The target was the very-short-patch-repair endonuclease of Mesorhizobium sp. YR577.

Target sequence: MTEGERKLWLELREFRRLYGIHVRRQAPLGPYIADFVIHERHLIIEVDGEHHFTATGHARDRKRDEWLASQGYKTLRFNTGELSDSFDGCVEEILRELGLMTGSEVTPTPNLSPQGGGGLC

Starting antibody Fv, numbered sequentially along each chain: VH: EVQLVESGGGLVQPGGSLRLSCAASEFTFSSYSMSWVRQAPGKGLEWVSVIYSSGSTFYADSVKGRFTISRDNSKNTLYLQMNSLRAEDTGVYYCARGDNDRIDYWGQGTLVTVSS VL: DIQMTQSPSSLSASVGDRVTITCQASQDIDDYLNWYQQKPGKAPKLLIFDADNLHTGVPSRFSASGSGTDFTFTISSLQPEDIATYYCHQDFDELETFGQGTRLEIK

Co-folded model of the target and the binder:
Amino acid sequence: MTEGERKLWLELREFRRLYGIHVRRQAPLGPYIADFVIHERHLIIEVDGEHHFTATGHARDRKRDEWLASQGYKTLRFNTGELSDSFDGCVEEILRELGLMTGSEVTPTPNLSPQGGGGLC
Amino acid sequence: EVQLVESGGGLVQPGGSLRLSCAASEFTFSSYSMSWVRQAPGKGLEWVSVIYSSGSTFYADSVKGRFTISRDNSKNTLYLQMNSLRAEDTGVYYCARGDNDRIDYWGQGTLVTVSS
Amino acid sequence: DIQMTQSPSSLSASVGDRVTITCQASQDIDDYLNWYQQKPGKAPKLLIFDADNLHTGVPSRFSASGSGTDFTFTISSLQPEDIATYYCHQDFDELETFGQGTRLEIK
Repeated sequence: MTEGERKLWLELREFRRLYGIHVRRQAPLGPYIADFVIHERHLIIEVDGEHHFTATGHARDRKRDEWLASQGYKTLRFNTGELSDSFDGCVEEILRELGLMTGSEVTPTPNLSPQGGGGLC
Repeated sequence: EVQLVESGGGLVQPGGSLRLSCAASEFTFSSYSMSWVRQAPGKGLEWVSVIYSSGSTFYADSVKGRFTISRDNSKNTLYLQMNSLRAEDTGVYYCARGDNDRIDYWGQGTLVTVSS
Repeated sequence: DIQMTQSPSSLSASVGDRVTITCQASQDIDDYLNWYQQKPGKAPKLLIFDADNLHTGVPSRFSASGSGTDFTFTISSLQPEDIATYYCHQDFDELETFGQGTRLEIK
């Protein structure tokens, strides 16, 4: 794991405790390994290295993202520069995608309240 | 309260097939992952398979290629198609709900017996 | 597959005793470890999730701790209704696994 990936993981692993969102690391999806995935939200989070700034790297990323989209997944992609220069902004983008940011127009995600939608006995 | 009711278990010969069903109620079925977990008589729990709301599926190595998990969100029903059954597939099969992969509610189970 | 090894396989204790069960993972699974209770003839029931969080409605005499590879589950004061088999479970990997179980009986 790169430094940026490790730092992001330390934030993302807390999402289960904070929001009830299970982020899996290094998850196999067909022929690919996703850096981070939230299966219940169909969201993949990728941290790209230097090879993604080449024409060959961009073509591989597009093909991968198209295949994953055909499986129902959306990919949020961050490069190491974004994570170094604007880490909090990257986390905010993830939270916004999940509907968890203040100022978002999305319906609030249920918190860790008991009785999430089940009937009462 | 979350309710999960399994059905379709029974006695089958080795090499045979069964289809298990799990009727779900009292929650929004389409929003949760669903799993099958089995238990051989007198033995521990063994995870079998999961299907996510996305449709993604994963299987234990012991059943991969023989079992197919599926769901019908319009009927609030989870299925397990079991083919090429073996004696070691004998056990109680539990339907289980996953809240962000956390298995939080279980059905009562249905017994599958694979015997000649 | 990630193997989960529980100890002991069985134990007997008296009402009021402190009971401890351990679970060891074959690799680092962070805190992706859950504990289930299965009473005789019943389906399993979630007690503890993410290594140390009590599930809704679970009595406070149940607790757990650990991260990485070594995890513990504790009943601080054993009650008669705690007769059950207890399982640890990892959901770190998509190929989830359970420990072999610990049968708990009252003396």

All structures and binding effects described here were predicted by a model, and none was measured.

## Candidate 1: light 30 and 32

For light aspartate 30 to alanine with light tyrosine 32 to phenylalanine, the model expected binding to rise. Light Ala30 still lay against target Arg13. Light Phe32 gave up a hydrogen bond to the backbone of target Val23, but its ring stayed on target Trp9 and His22 and added Arg16, while light Phe92 also reached Trp9. Better packing may explain the gain, though neither mutation was tested alone. Both entered the parent sequence.

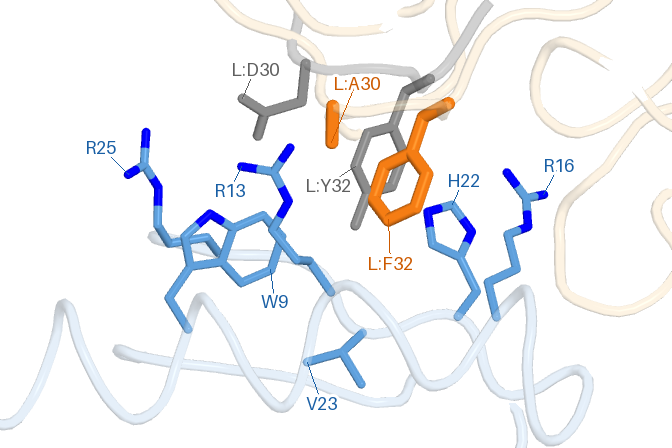
Light tyrosine 32 to phenylalanine and aspartate 30 to alanine, with old side chains gray, new ones orange and target residues, including Trp9, Arg13, Arg16 and His22, blue. Throughout, dashed lines are the polar contacts of just the one model drawn; the discussion ignores those that don't recur across predictions.

## Candidate 2: light 96

Computed for light glutamate 96 to alanine: essentially unaltered binding. The glutamate had only grazed target Arg24, and in its absence light Glu94 formed a salt bridge to that arginine, perhaps compensating. The parent sequence kept light Glu96.

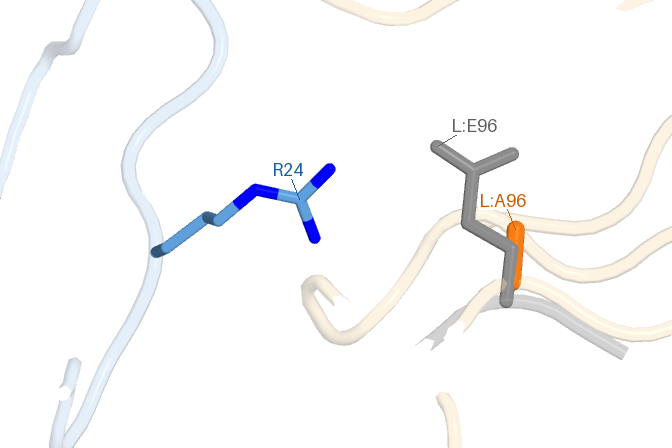
Light glutamate 96 to alanine, beside target Arg24.

## Candidate 3: light 32 and 96

Per the model, light phenylalanine 32 to isoleucine with light glutamate 96 to aspartate probably lowered affinity sharply. No reliable complex emerged, so the cause remained uncertain, although isoleucine may have been a poor substitute for a flat ring against target Trp9, Arg16 and His22. Both mutations were dropped.

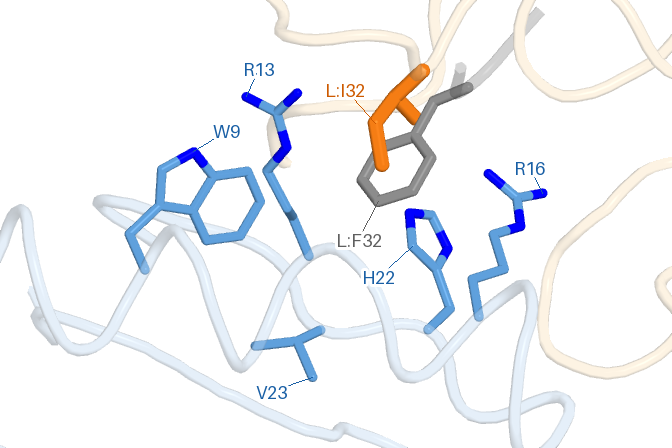
Light phenylalanine 32 to isoleucine, near target Trp9, Arg16 and His22.

## Candidate 4: heavy 31 and light 91

For heavy serine 31 to histidine with light aspartate 91 to tyrosine, the model expected binding to fall steeply, and it could not place the antibody with confidence. Heavy Ser31 had merely brushed target Glu40, whereas light Asp91 had made a salt bridge to target Arg16 and backbone hydrogen bonds to His22 and Arg24. Losing the aspartate seemed the likelier cause. Neither mutation was kept.

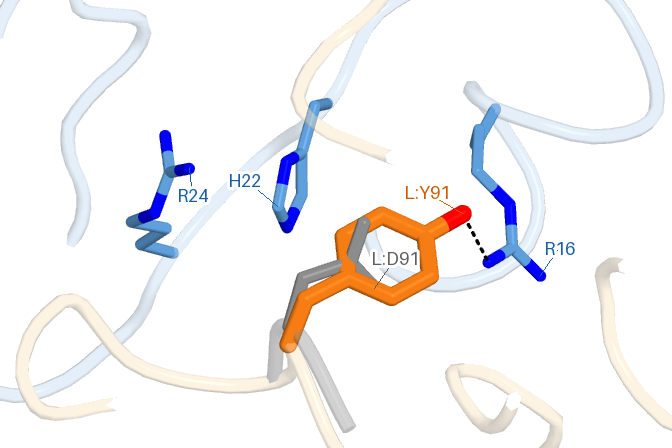
Light aspartate 91 to tyrosine, with target Arg16, His22 and Arg24.

## Candidate 5: light 91 and 94

Computed for light aspartate 91 to arginine with light glutamate 94 to aspartate: much weaker binding, without a dependable structure. Light Arg91 would plausibly repel target Arg16, and the shorter light Asp94 might miss the hydrogen bond to target His39. The parent sequence stood.

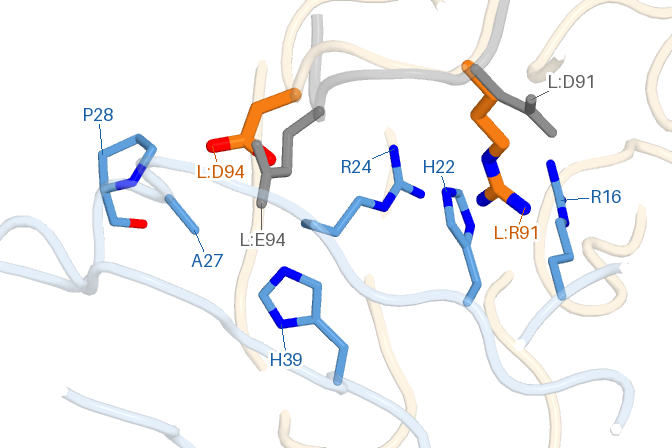
Light aspartate 91 to arginine and glutamate 94 to aspartate, overlaid on the earlier pose near target Arg16, Arg24 and His39.

## Candidate 6: heavy 53 and light 28

Per the model, heavy serine 53 to alanine with light aspartate 28 to phenylalanine probably lowered affinity. Heavy Ala53 lost the serine's faint contacts with target His39, Glu40 and His42, and light Phe28 only skimmed target Arg13. Such marginal changes did not clearly explain the decline, and the pair was discarded.

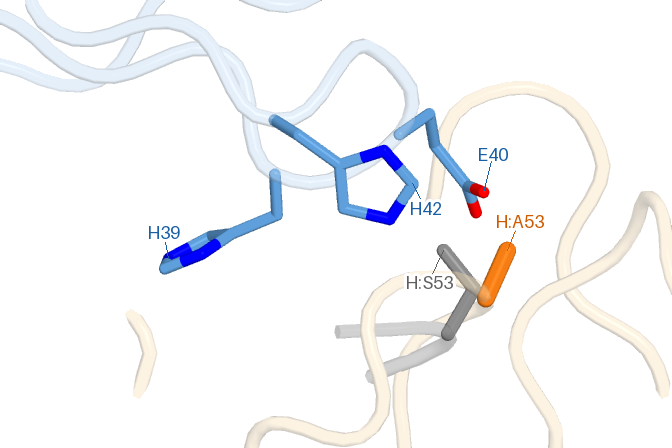
Heavy serine 53 to alanine, near target His39, Glu40 and His42.

## Candidate 7: heavy 56

For heavy serine 56 to methionine, the model expected binding to rise substantially. The serine had scarcely reached target Tyr73, but methionine packed against target Leu29 and Gln71. Its long, flexible, nonpolar side chain apparently covered surface that serine could not. Heavy Ser53 also gained a hydrogen bond to target His42. Heavy Met56 joined the parent sequence.

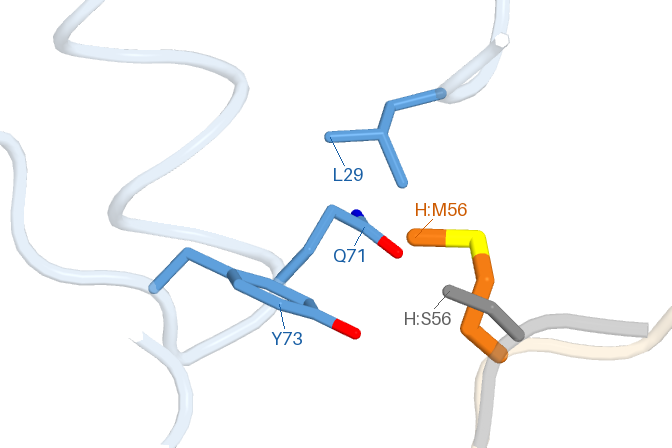
Heavy serine 56 to methionine, with target Leu29, Gln71 and Tyr73.

## Candidate 8: heavy 102

Computed for heavy arginine 102 to tyrosine: much weaker binding. The arginine had rested against target Arg16 despite their like charges. Tyrosine removed that repulsion but hardly touched Arg16. Meanwhile, heavy Asn100 lost its packing against target Gly20, and light Glu96 lost a salt bridge it had by then formed with target Arg24. These losses may have outweighed the relief, and the mutation was set aside.

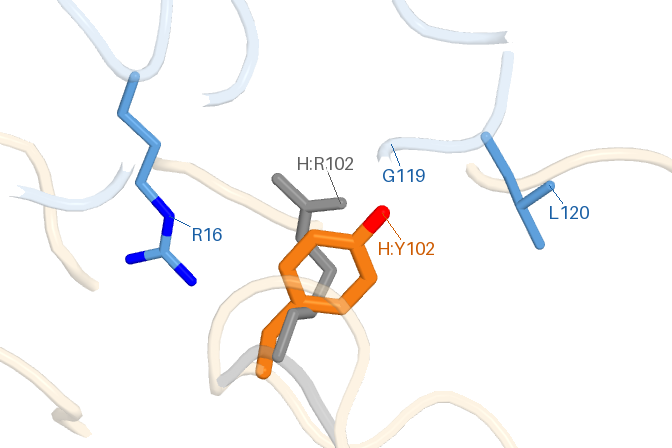
Heavy arginine 102 to tyrosine near target Arg16, with the old binder overlaid on the new pose.

## Candidate 9: heavy 52

Per the model, heavy tyrosine 52 to asparagine probably reduced affinity greatly. The tyrosine had hydrogen-bonded to target Arg24 while leaning on target His39. Asparagine made hydrogen bonds to target His39 and Tyr73 instead, which apparently could not replace the ring and its reach to Arg24. The tyrosine stayed.

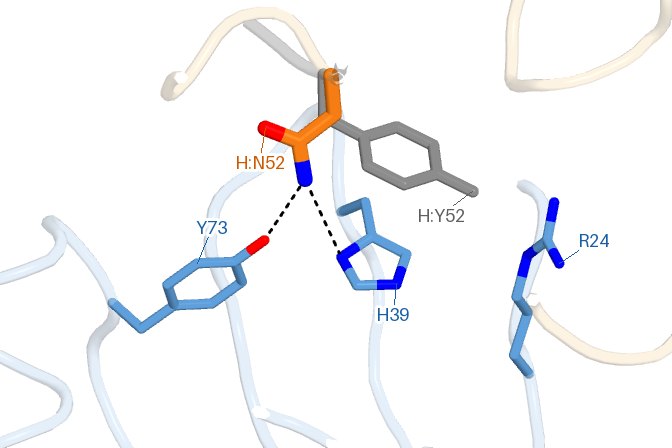
Heavy tyrosine 52 to asparagine, with target Arg24, His39 and Tyr73.

## Candidate 10: heavy 52 and light 92

For heavy tyrosine 52 to arginine with light phenylalanine 92 to isoleucine, the model expected a large fall in binding and offered no trustworthy pose. The pair removed rings from target His39 and Trp9 and risked placing positive charge beside target Arg24. Either mutation could have been responsible, and neither was retained.

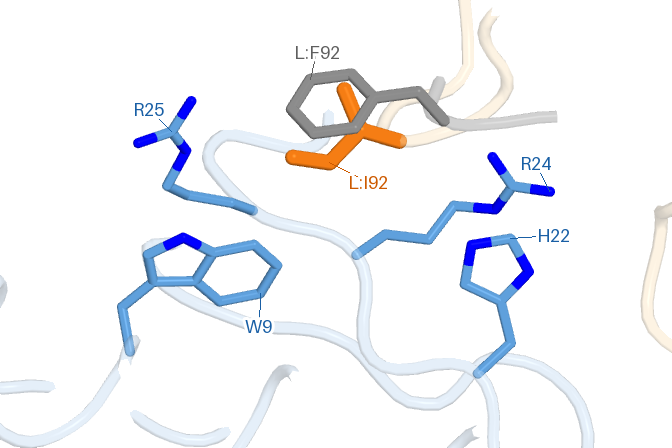
Light phenylalanine 92 to isoleucine, near target Trp9, His22 and Arg24.

## Candidate 11: heavy 100 and 102

Computed for heavy asparagine 100 to tyrosine with heavy arginine 102 to glutamate: far weaker binding. Glutamate might have complemented target Arg16, but a bulky tyrosine may not have fitted where asparagine had hydrogen-bonded to the backbone of target Gly20. Without a reliable structure, this remained conjecture. The parent sequence was unchanged.

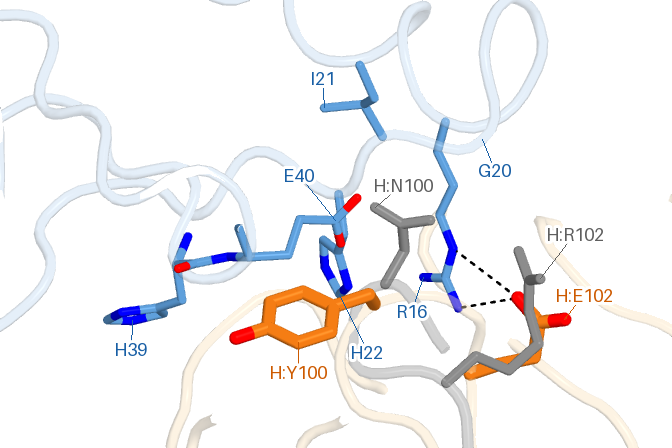
Heavy asparagine 100 to tyrosine and arginine 102 to glutamate, near target Arg16, Gly20, His22 and Glu40.

## Candidate 12: heavy 102 and light 50

Per the model, heavy arginine 102 to tyrosine with light aspartate 50 to leucine probably boosted affinity. Heavy Tyr102 now hydrogen-bonded to target Arg16 and packed against it and Pro114. Light Leu50 surrendered a salt bridge to target Arg16 but lay against both Arg16 and Arg17, with a backbone hydrogen bond to the latter. Light Asp52 gained a salt bridge to target Arg17, while heavy Asn100 lost two hydrogen bonds.

The same tyrosine had fared poorly alone, so its effect depended on light position 50. Removing a positive and a negative charge together may have preserved the balance around target Arg16 while improving packing. Leucine was never tried alone, and both mutations entered the parent sequence.

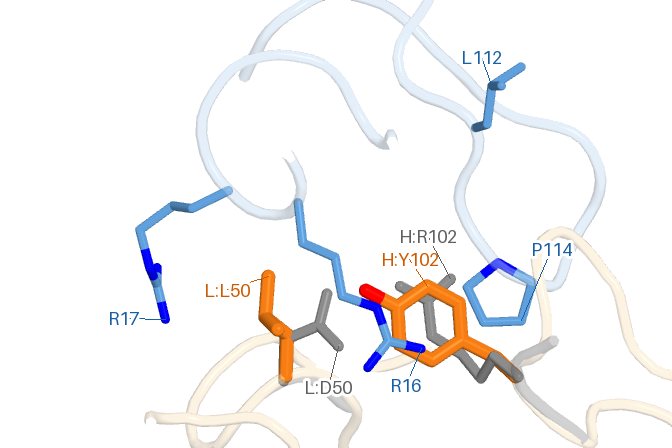
Light aspartate 50 to leucine and heavy arginine 102 to tyrosine near target Arg16, Arg17 and Pro114, with the old binder overlaid on the new pose.

## Candidate 13: heavy 52 and light 53

For heavy tyrosine 52 to leucine with light asparagine 53 to tryptophan, the model expected binding to drop sharply. Heavy Leu52 still touched target His39 but could not hydrogen-bond to Arg24, and heavy Ser53 and Ser54 lost their bonds to target His42 and Tyr73. Light Trp53 settled against target Arg17, apparently without making up the difference. The pair was rejected.

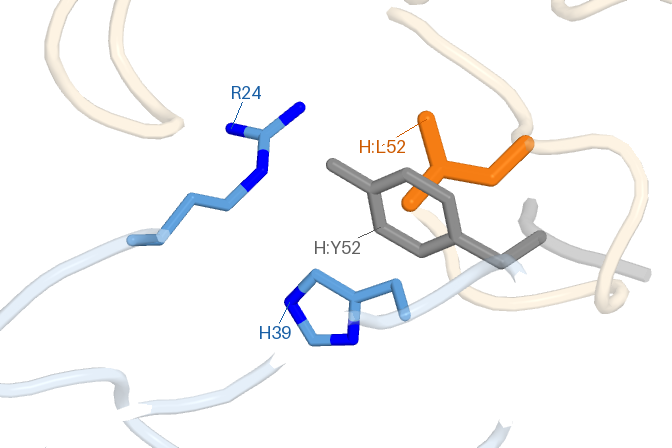
Heavy tyrosine 52 to leucine, with target Arg24 and His39.

## Candidate 14: heavy 58

Computed for heavy phenylalanine 58 to aspartate: much weaker binding. The ring had covered target Pro28 and His39. Without it the antibody shifted, and both heavy Asp58 and light Glu94 formed salt bridges to target Arg24. The new charge pairs seemed worth less than the lost packing, and the phenylalanine stayed.

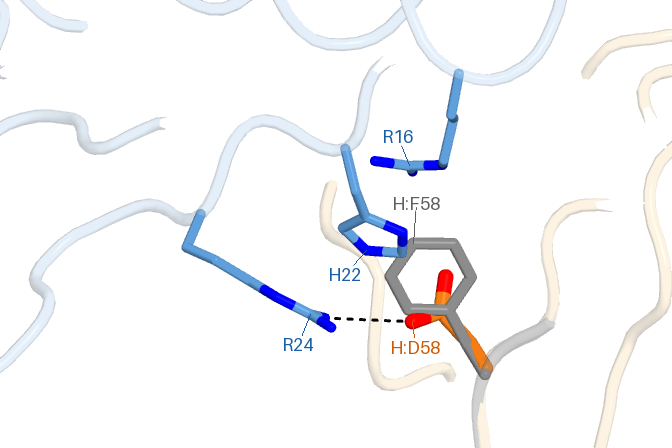
Heavy phenylalanine 58 to aspartate, with target Arg16, His22 and Arg24 and the old binder overlaid on the new pose.

## Candidate 15: heavy 58 and 100

Per the model, heavy phenylalanine 58 to aspartate with heavy asparagine 100 to glutamine probably cut affinity severely. Heavy Gln100 made the same glancing contacts as asparagine, heavy Asp58 only brushed target Pro28, and light Glu94 again lost its packing against target His39. The missing ring was the likely cause, and neither mutation was kept.

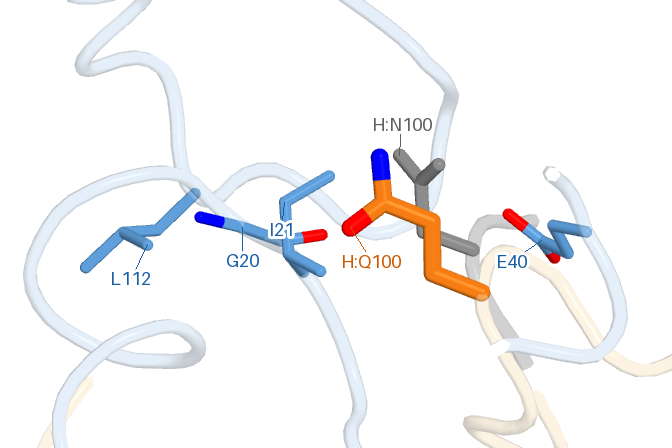
Heavy asparagine 100 to glutamine, near target Gly20 and Glu40.

## Candidate 16: light 31

For light aspartate 31 to serine, the model expected binding to fall steeply. The salt bridge to target Arg17 vanished, the antibody moved, and that arginine also lost its hydrogen bond with light Leu50 and its salt bridge with light Asp52. Light Asp31 appeared to anchor this network and remained in place.

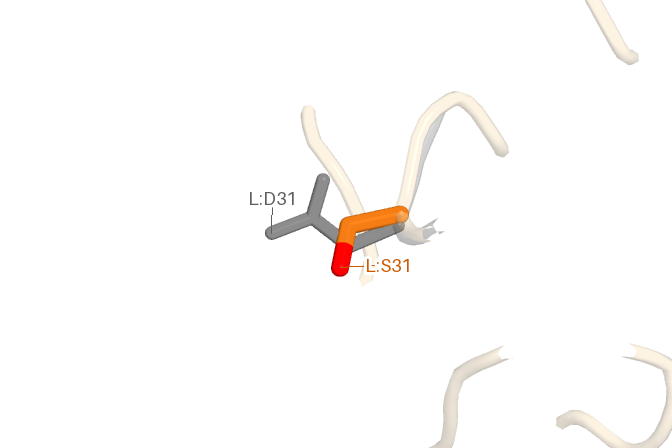
Light aspartate 31 to serine, with the old binder overlaid on the new pose and no target residue close enough to draw.

## Candidate 17: heavy 52 and light 96

Computed for heavy tyrosine 52 to phenylalanine with light glutamate 96 to proline: far weaker binding. Heavy Phe52 stayed against target His39, but target Arg24 lost both the tyrosine's hydrogen bond and the glutamate's salt bridge, and the pose changed. Proline may also have distorted its loop. The effects could not be separated, and both mutations were dropped.

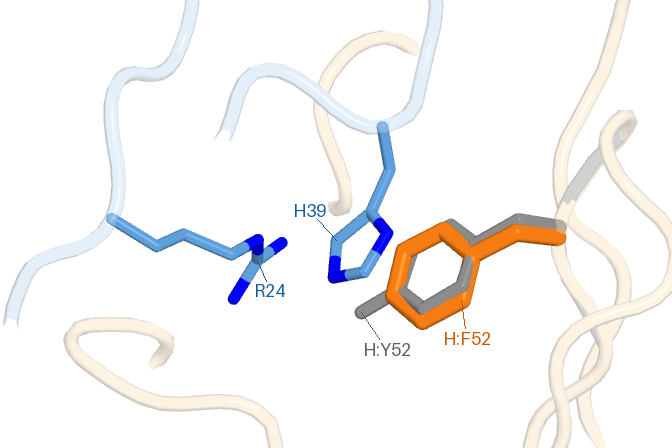
Heavy tyrosine 52 to phenylalanine, with target Arg24 and His39.

## What the predictions favored

Candidate 12 was the best design, predicted to bind far more tightly than the starting antibody. It carried heavy Met56 and Tyr102 together with light Ala30, Phe32 and Leu50.

Final sequence: VH: EVQLVESGGGLVQPGGSLRLSCAASEFTFSSYSMSWVRQAPGKGLEWVSVIYSSGMTFYADSVKGRFTISRDNSKNTLYLQMNSLRAEDTGVYYCARGDNDYIDYWGQGTLVTVSS VL: DIQMTQSPSSLSASVGDRVTITCQASQDIADFLNWYQQKPGKAPKLLIFLADNLHTGVPSRFSASGSGTDFTFTISSLQPEDIATYYCHQDFDELETFGQGTRLEIK

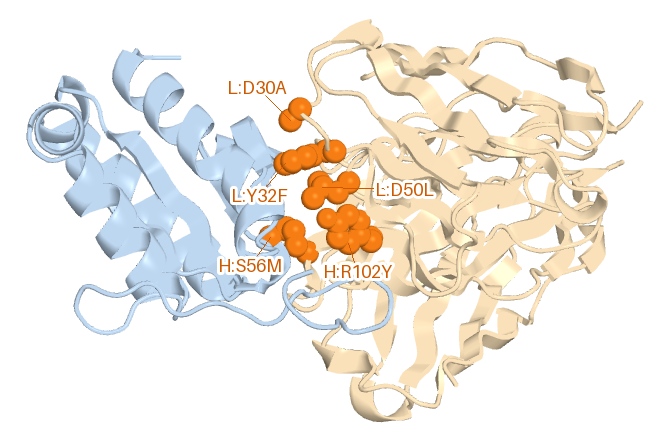
The final complex, with the target pale blue, the binder pale orange and side chains that differ from the start as orange spheres.

The predictions favored acidic side chains facing the target's arginines: light Asp31 and Asp52 at Arg17, and light Asp91 at Arg16. Heavy Asp101 and light Glu96 paired with target Arg24, although the glutamate was dispensable in an earlier parent sequence.

Around those charges, the model preferred aromatic and nonpolar packing. Heavy 52 called for tyrosine to reach both target His39 and Arg24, heavy 58 for a ring against target Pro28 and His39, and heavy 56 for a long nonpolar side chain beside target Leu29. Light Phe32 and Phe92 supplied rings for the target's Trp9, Arg16 and His22 patch, and heavy Tyr102 was favored only alongside light Leu50.

The predictions argued against removing the acids at light 31 and 91, replacing heavy Tyr52, or trading a well-packed ring for an extra salt bridge.